# Mutating a minibinder against a YCII-related domain

The target was a YCII-related domain-containing protein from Bacillales, possibly a single domain of the full protein. Its binding site spanned a helical surface, a short stretch of strand and the loop that follows it.

Target sequence: MHFMLKSTPPRTTFHQDMTSEERDIMLKHIAYWTDKQNQGIALVFGPVLNLSAPHGLSIIEVEDEAQVPKLIDEDPAVIAGIMPTKFYPMKAMLPKQHT

Starting minibinder sequence: SNDDEAETKIRIAAAPFAYDLLGEAGKVLRELKANAKKLSDEEVDRVLDEFAARMKRELRRQIPGLSERKRQGFIEALENLLEQIREFVEEARQ

Co-folded model of the target and the binder:
């Protein structure tokens, strides 16, 4: 099953004016999604480069929809309350696995 | 293995740079928009060229082990941001 996760920063200038605490949380957020990518759960993740409306995106593959809220709730940025995250079901058209 | 550890180190450094690139582009846009009617196209181009050169230097400095393919991906992202900045500056002139 595939889902798109959209993370909204706490303000439109967030990437320009993060506090040191916010930056530390974002480093943990990046490490969290890097780990999910290593596990094959996150297919892609990263910032959407829209200067007027920046946001985070993750595309995930899970066996059970019940896993999605758990993935969101365990994200350090969600725990810290700085990146509220919504999810939407999607159909991902994936290439064959290449390694 | 040492190769797996090195690859993980590169990925940990690379992702924050994407966020820094977005933030630095936003700062440059803010400054150029504030002065959009006072600046010539040549002055805007000079500011953007200096910004791009700075970000390319930072990419090499912060992530020296990045593959050429992944490095080119960051350069393409930077070029997209430059294009967005030019569009917003032109809108601000009107």
């Amino acid at each position: 099953m595939h889902f798109m996760l959209k993370s909204t920063p706490p303000r439109t200038t967030f990437h320009q004016d993060m506090t040191s605490e916010e930056r530390d949380i974002m480093l943990k957020h990046i490490a969290y999604w890097t780990d999910k990518q290593n596990q094959g759960i996150a297919l892609v993740f990263g910032p959407v480069l829209n200067l007027s409306a920046p946001h985070g995106l993750s595309i995930i593959e899970v066996e059970d929809e019940a896993q999605v809220p758990k993935l969101i709730d365990e994200d350090p940025a969600v725990i810290a309350g700085i990146m509220p995250t919504k999810f939407y079901p999607m159909k991902a058209m994936l290439p064959k696995q290449h390694t | 293995s040492n190769d797996d550890e090195a690859e993980t180190k590169i990925r940990i450094a690379a992702a924050p740079f994407a966020y820094d690139l977005l933030g630095e582009a936003g700062k440059v846009l803010r400054e150029l928009k504030a002065n959009a009617k006072k600046l010539s196209d040549e002055e805007v181009d000079r500011v953007l060229d200096e910004f791009a050169a700075r970000m390319k230097r930072e990419l090499r400095r912060q992530i020296p082990g990045l593959s050429e393919r992944k490095r080119q991906g960051f350069i393409e992202a930077l070029e997209n941001l430059l294009e967005q900045i030019r569009e917003f500056v032109e809108e601000a002139r009107q």

All structures and effects on binding described here came from computational prediction, not laboratory measurement. Each variant was made from the best design so far, called the current lead, and compared with it.

## G26D

In the model, G26D appeared to leave the binder worse at binding, so the starting design remained the current lead. Binder G26, in helix 1, only grazed target Q16 and L51, and the aspartate brushed those residues and T13. Elsewhere, binder L81 and F88 gained packing against target L49 and S52, but binder R11 lost its hydrogen bond to target Q37. Placing a charge beside a leucine may also have been costly.

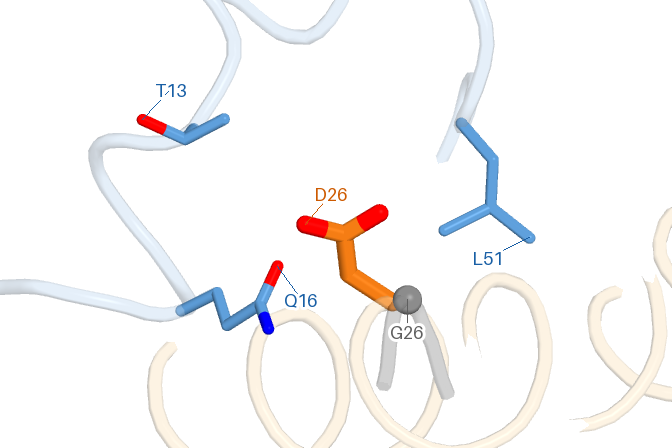
G26D beside target T13, Q16 and L51, with the old side chain in gray, the new one in orange and target residues in blue. In every panel, a dashed line is a polar contact in that particular model; the text goes by what most predictions agree on, which may be fewer bonds.

## Y19S

The Y19S change was predicted to hurt binding severely and was dropped. Binder Y19, in helix 1, had rested against target M26, I30 and P47, whereas the variant could not be placed reliably. Serine was probably too small and polar to cover this hydrophobic patch.

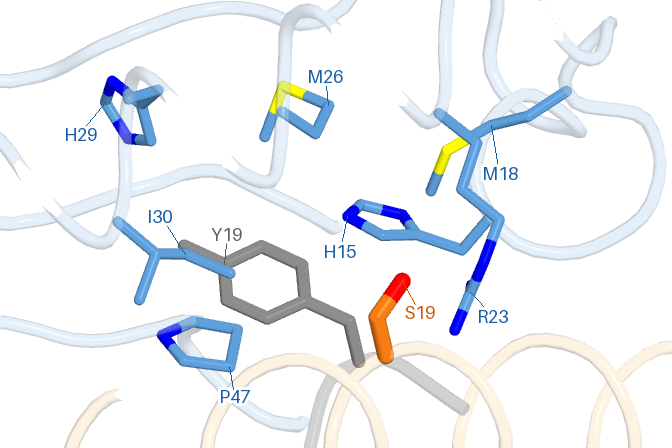
Y19S laid onto the earlier pose, near target M26, I30 and P47.

## R11Q+Y19R

With R11Q+Y19R, binding was expected to fall far below that of the current lead, and neither mutation was kept. Binder R11 had hydrogen-bonded to target Q37 and N38, while Y19 had covered the hydrophobic patch. No dependable complex emerged. Losing the aromatic ring was a plausible cause, although the two effects could not be separated.

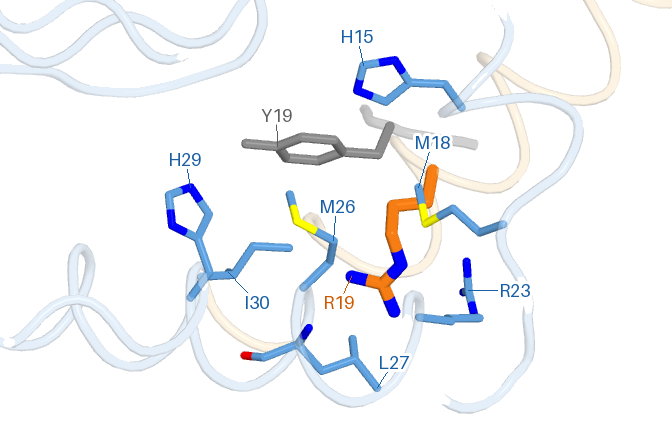
Y19R laid onto the earlier pose, near target R23, M26 and I30.

## A25S+R30D

The A25S+R30D variant was predicted to bind more strongly and became the current lead. In binder helix 1, S25 packed against target L51, which alanine had scarcely reached, while D30 kept only a glancing contact with target Q16 in place of arginine's hydrogen bond. Binder L81 and F88 gained packing against target L49 and S52, though they had also done so with the unsuccessful G26D. A closer fit around the target loop may have helped, but neither mutation could be credited alone.

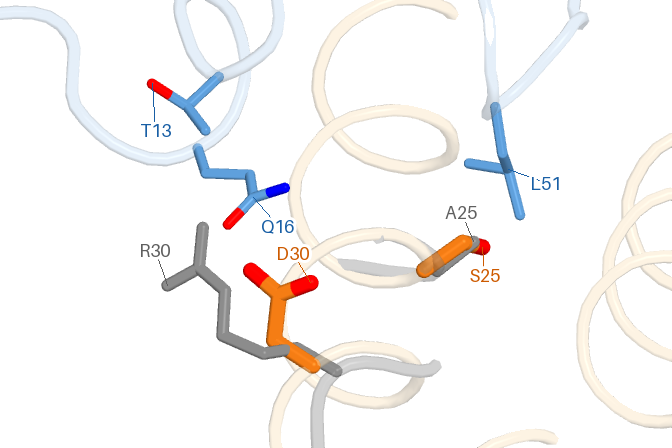
A25S+R30D with target T13, Q16 and L51.

## K27E

When K27E was made, the binder was predicted to bind far worse, so lysine stayed. Both side chains at this helix 1 position lay against target Q16, and binder D30 even gained a hydrogen bond to that residue. The contacts therefore did not explain the loss. One possibility was an unfavorable buildup of negative charge a helical turn from D30.

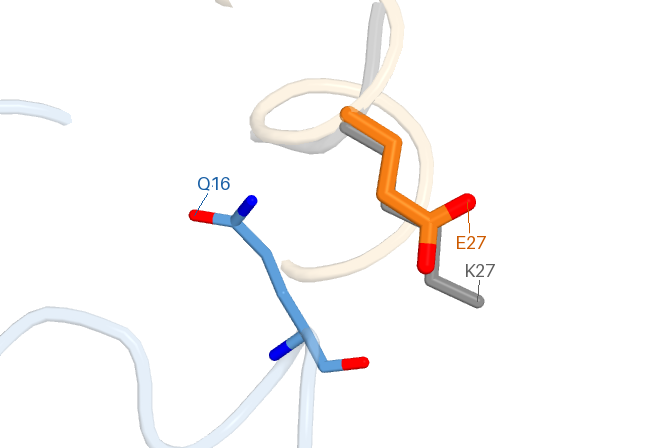
K27E beside target Q16.

## I12L+Y19R

In the model, I12L+Y19R left the binder much poorer at binding, and the pair was discarded. Binder I12 had packed against target T34, and Y19 against target H15, M26, I30 and P47. The variant's placement was uncertain. The result was consistent with arginine suiting that patch poorly, but left the effect of I12L unresolved.

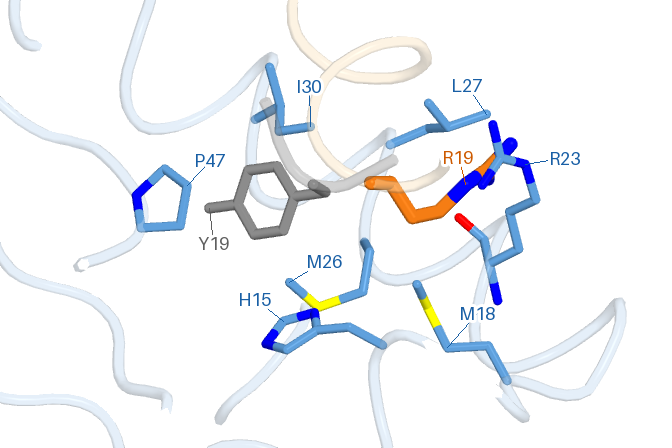
Y19R from I12L+Y19R, overlaid on the earlier pose near target H15, M26, I30 and P47.

## Y19L

The Y19L change sharply weakened predicted binding and was rejected. Of the tyrosine's partners, leucine retained only target I30. Binder I12, P16 and A18 also lost their respective packing against target T34, I30 and P47, although binder I85 gained contact with target L51. Hydrophobicity alone seemed insufficient: the reach and flat shape of tyrosine probably helped seat the whole helix.

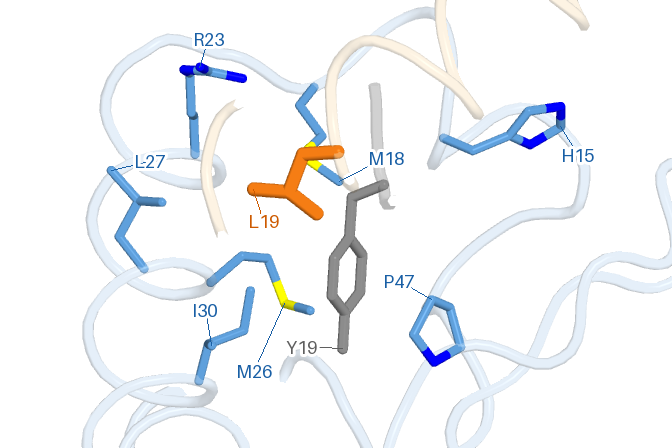
Y19L among target H15, M26, I30 and P47.

## A18K+A77G

With A18K+A77G, binding was expected to drop steeply, and the current lead stood. Binder A18 had sat against target P47, while A77, in helix 3, had lightly touched target L49. The model found no trustworthy arrangement for the variant. Lysine may have crowded the proline, glycine may have destabilized its helix, or both.

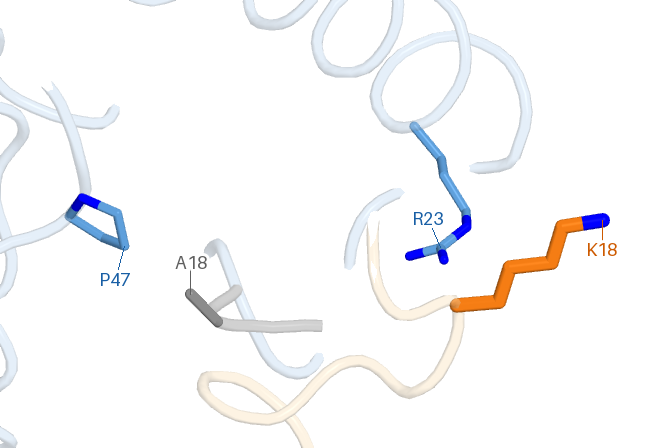
A18K laid onto the earlier pose, beside target R23 and P47.

## A15R

The A15R variant was predicted to bind far more weakly than the current lead and was set aside. Binder A15, in helix 1, had pressed its methyl group against target I30. The variant could not be positioned with confidence, suggesting that this close approach left little room for a long, charged side chain.

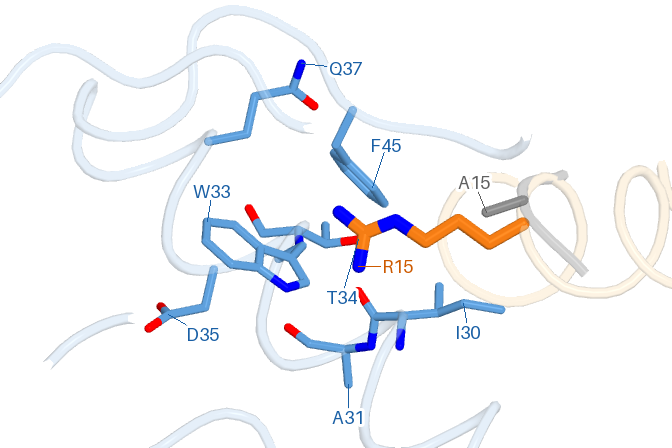
A15R laid onto the earlier pose, near target I30, W33, T34 and F45.

## Y19R+N80D

When Y19R+N80D was introduced, modelled binding became far worse, and neither mutation was retained. Binder N80, in helix 3, had only skimmed target L49, whereas Y19 had been extensively packed. As with the other variants containing Y19R, no reliable complex was obtained. That pattern cast suspicion on the arginine, although it was never tested alone.

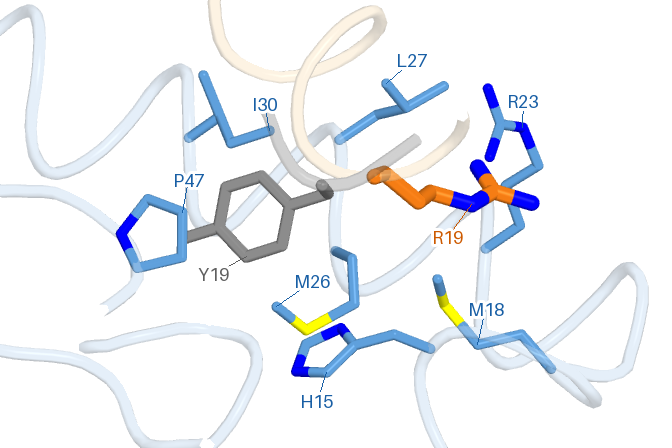
Y19R from Y19R+N80D, overlaid on the earlier pose near target H15, M26, I30 and P47.

## R11N

In the model, R11N appeared to leave binding about the same, and arginine was retained. Asparagine at this helix 1 position lost the hydrogen bonds to target Q37 and N38 and made no lasting contact in their place. Those bonds may have contributed little, as often happens when water can satisfy the same polar groups.

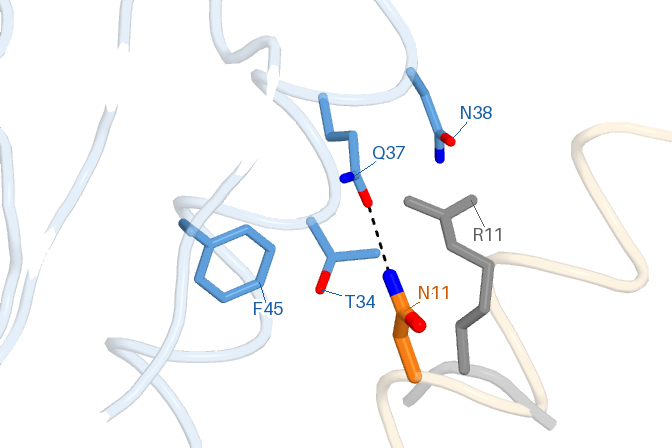
R11N near target T34, Q37, N38 and F45.

## P16T

The P16T change helped predicted binding and joined A25S+R30D in the current lead. Binder P16 had packed against target L27 and I30. Threonine kept only L27, but binder I12 gained packing against target I30, and binder A15 against target F45. Proline cannot donate a backbone hydrogen bond, so replacing it may have let helix 1 settle more favorably on the target.

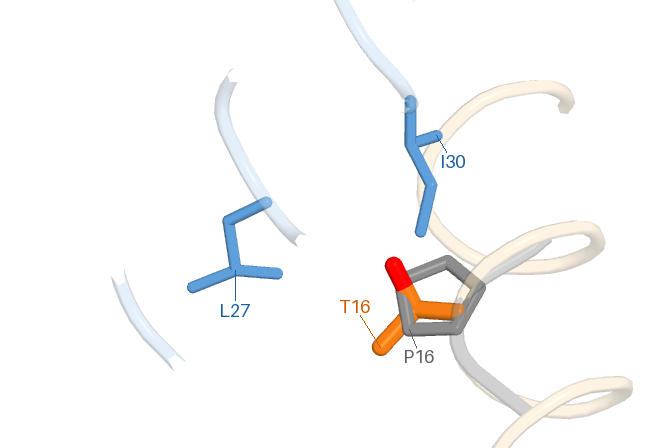
P16T beside target L27 and I30.

## A77Q

With A77Q, binding was expected to decrease, so alanine stayed. Glutamine in binder helix 3 packed against target L49, which alanine had only brushed. The added contact did not account for the decline, though partly burying a polar amide against leucine could have cost more than it returned.

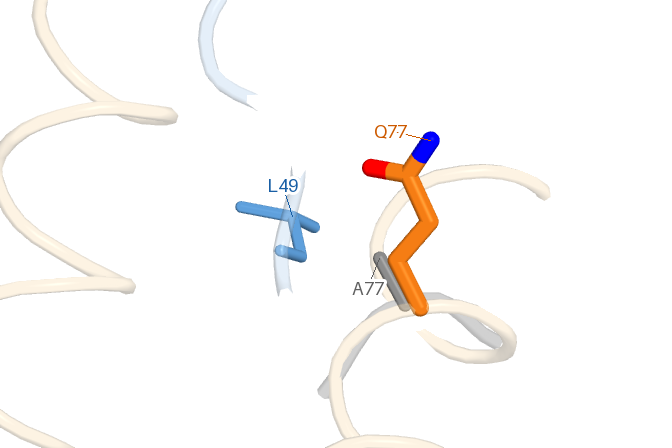
A77Q beside target L49.

## D49A+E90A

The D49A+E90A variant was predicted to bind about as strongly as the current lead and was not adopted. Binder positions 49, in helix 2, and 90, in helix 3, made no persistent target contact before or after mutation, which probably explained the neutral result.

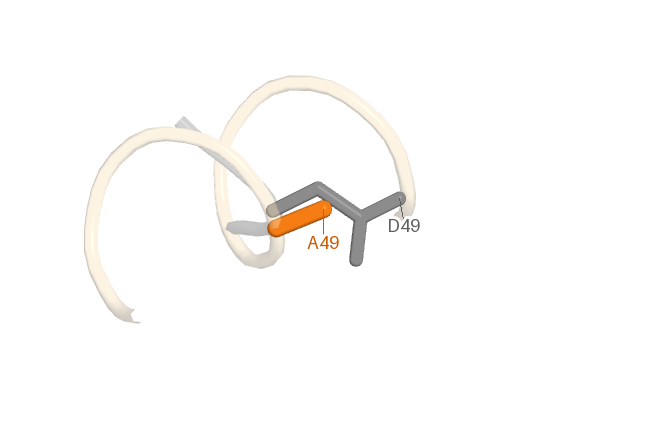
Binder mutation D49A, with no target residue close enough to be drawn.

## S25R

When S25R was made, the binder was predicted to bind much worse, and serine was kept. Binder S25 had fitted against target L51, but the arginine variant had no well-defined placement. Both alanine and serine had been accommodated here, so the position probably required a small residue.

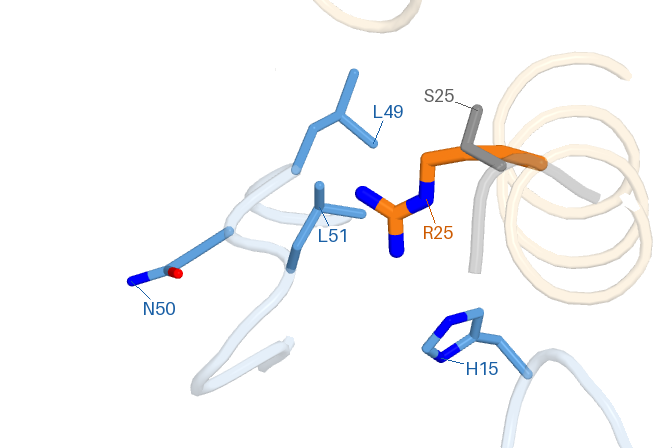
S25R laid onto the earlier pose, near target H15, L49, N50 and L51.

## A15S+L22V

In the model, A15S+L22V appeared to weaken binding, and the pair was not carried forward. In binder helix 1, S15 kept contact with target F45 but lost I30. Binder L22 had reached target H15, L49 and P54, whereas the shorter valine packed against P47 instead. Either loss of packing could have been responsible.

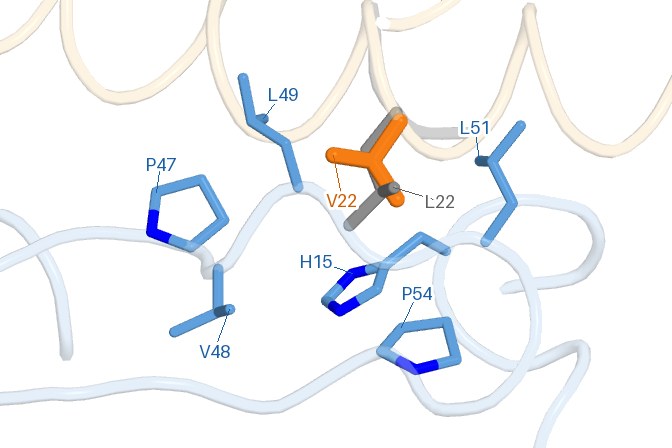
L22V among target H15, P47, L49 and P54.

## What the target wants from a binder

The best design overall carried P16T+A25S+R30D. It was predicted to bind far better than the starting design, and its interface was modelled with confidence.

Final sequence: SNDDEAETKIRIAAATFAYDLLGESGKVLDELKANAKKLSDEEVDRVLDEFAARMKRELRRQIPGLSERKRQGFIEALENLLEQIREFVEEARQ

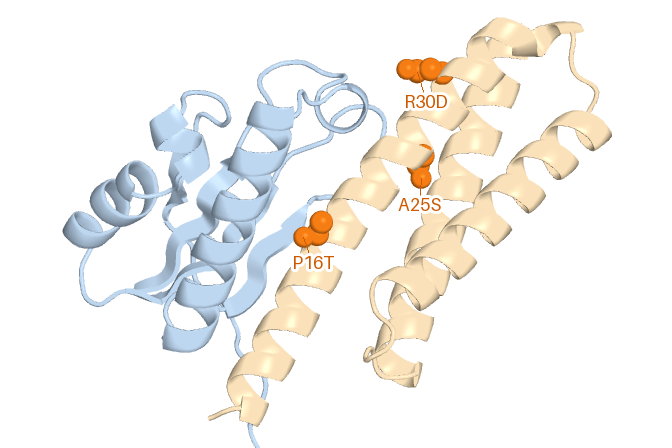
The final complex, with the target in pale blue, the binder in pale orange and side chains that differ from the start as orange spheres.

The predictions favored an interface carried mainly by binder helix 1, with tyrosine at position 19 spanning target H15, M26, I30 and P47. Every variant that replaced it fared far worse. Hydrophobic I12 and L22 extended the binder's packing on either side. Binder L29, L81, I85 and F88 covered the target loop at L49, L51 and S52, and binder Q84 hydrogen-bonded to its backbone, although none of these positions was varied.

Along helix 1, the predictions also favored small residues at 15, 25 and probably 18, threonine over proline at 16, and lysine over glutamate at 27. S25 and D30 were supported only as a pair, and the hydrogen bonds of R11 appeared dispensable. The changes to avoid were long, charged side chains at the closely packed positions, negative charge at binder 26 or 27, and glutamine at binder 77.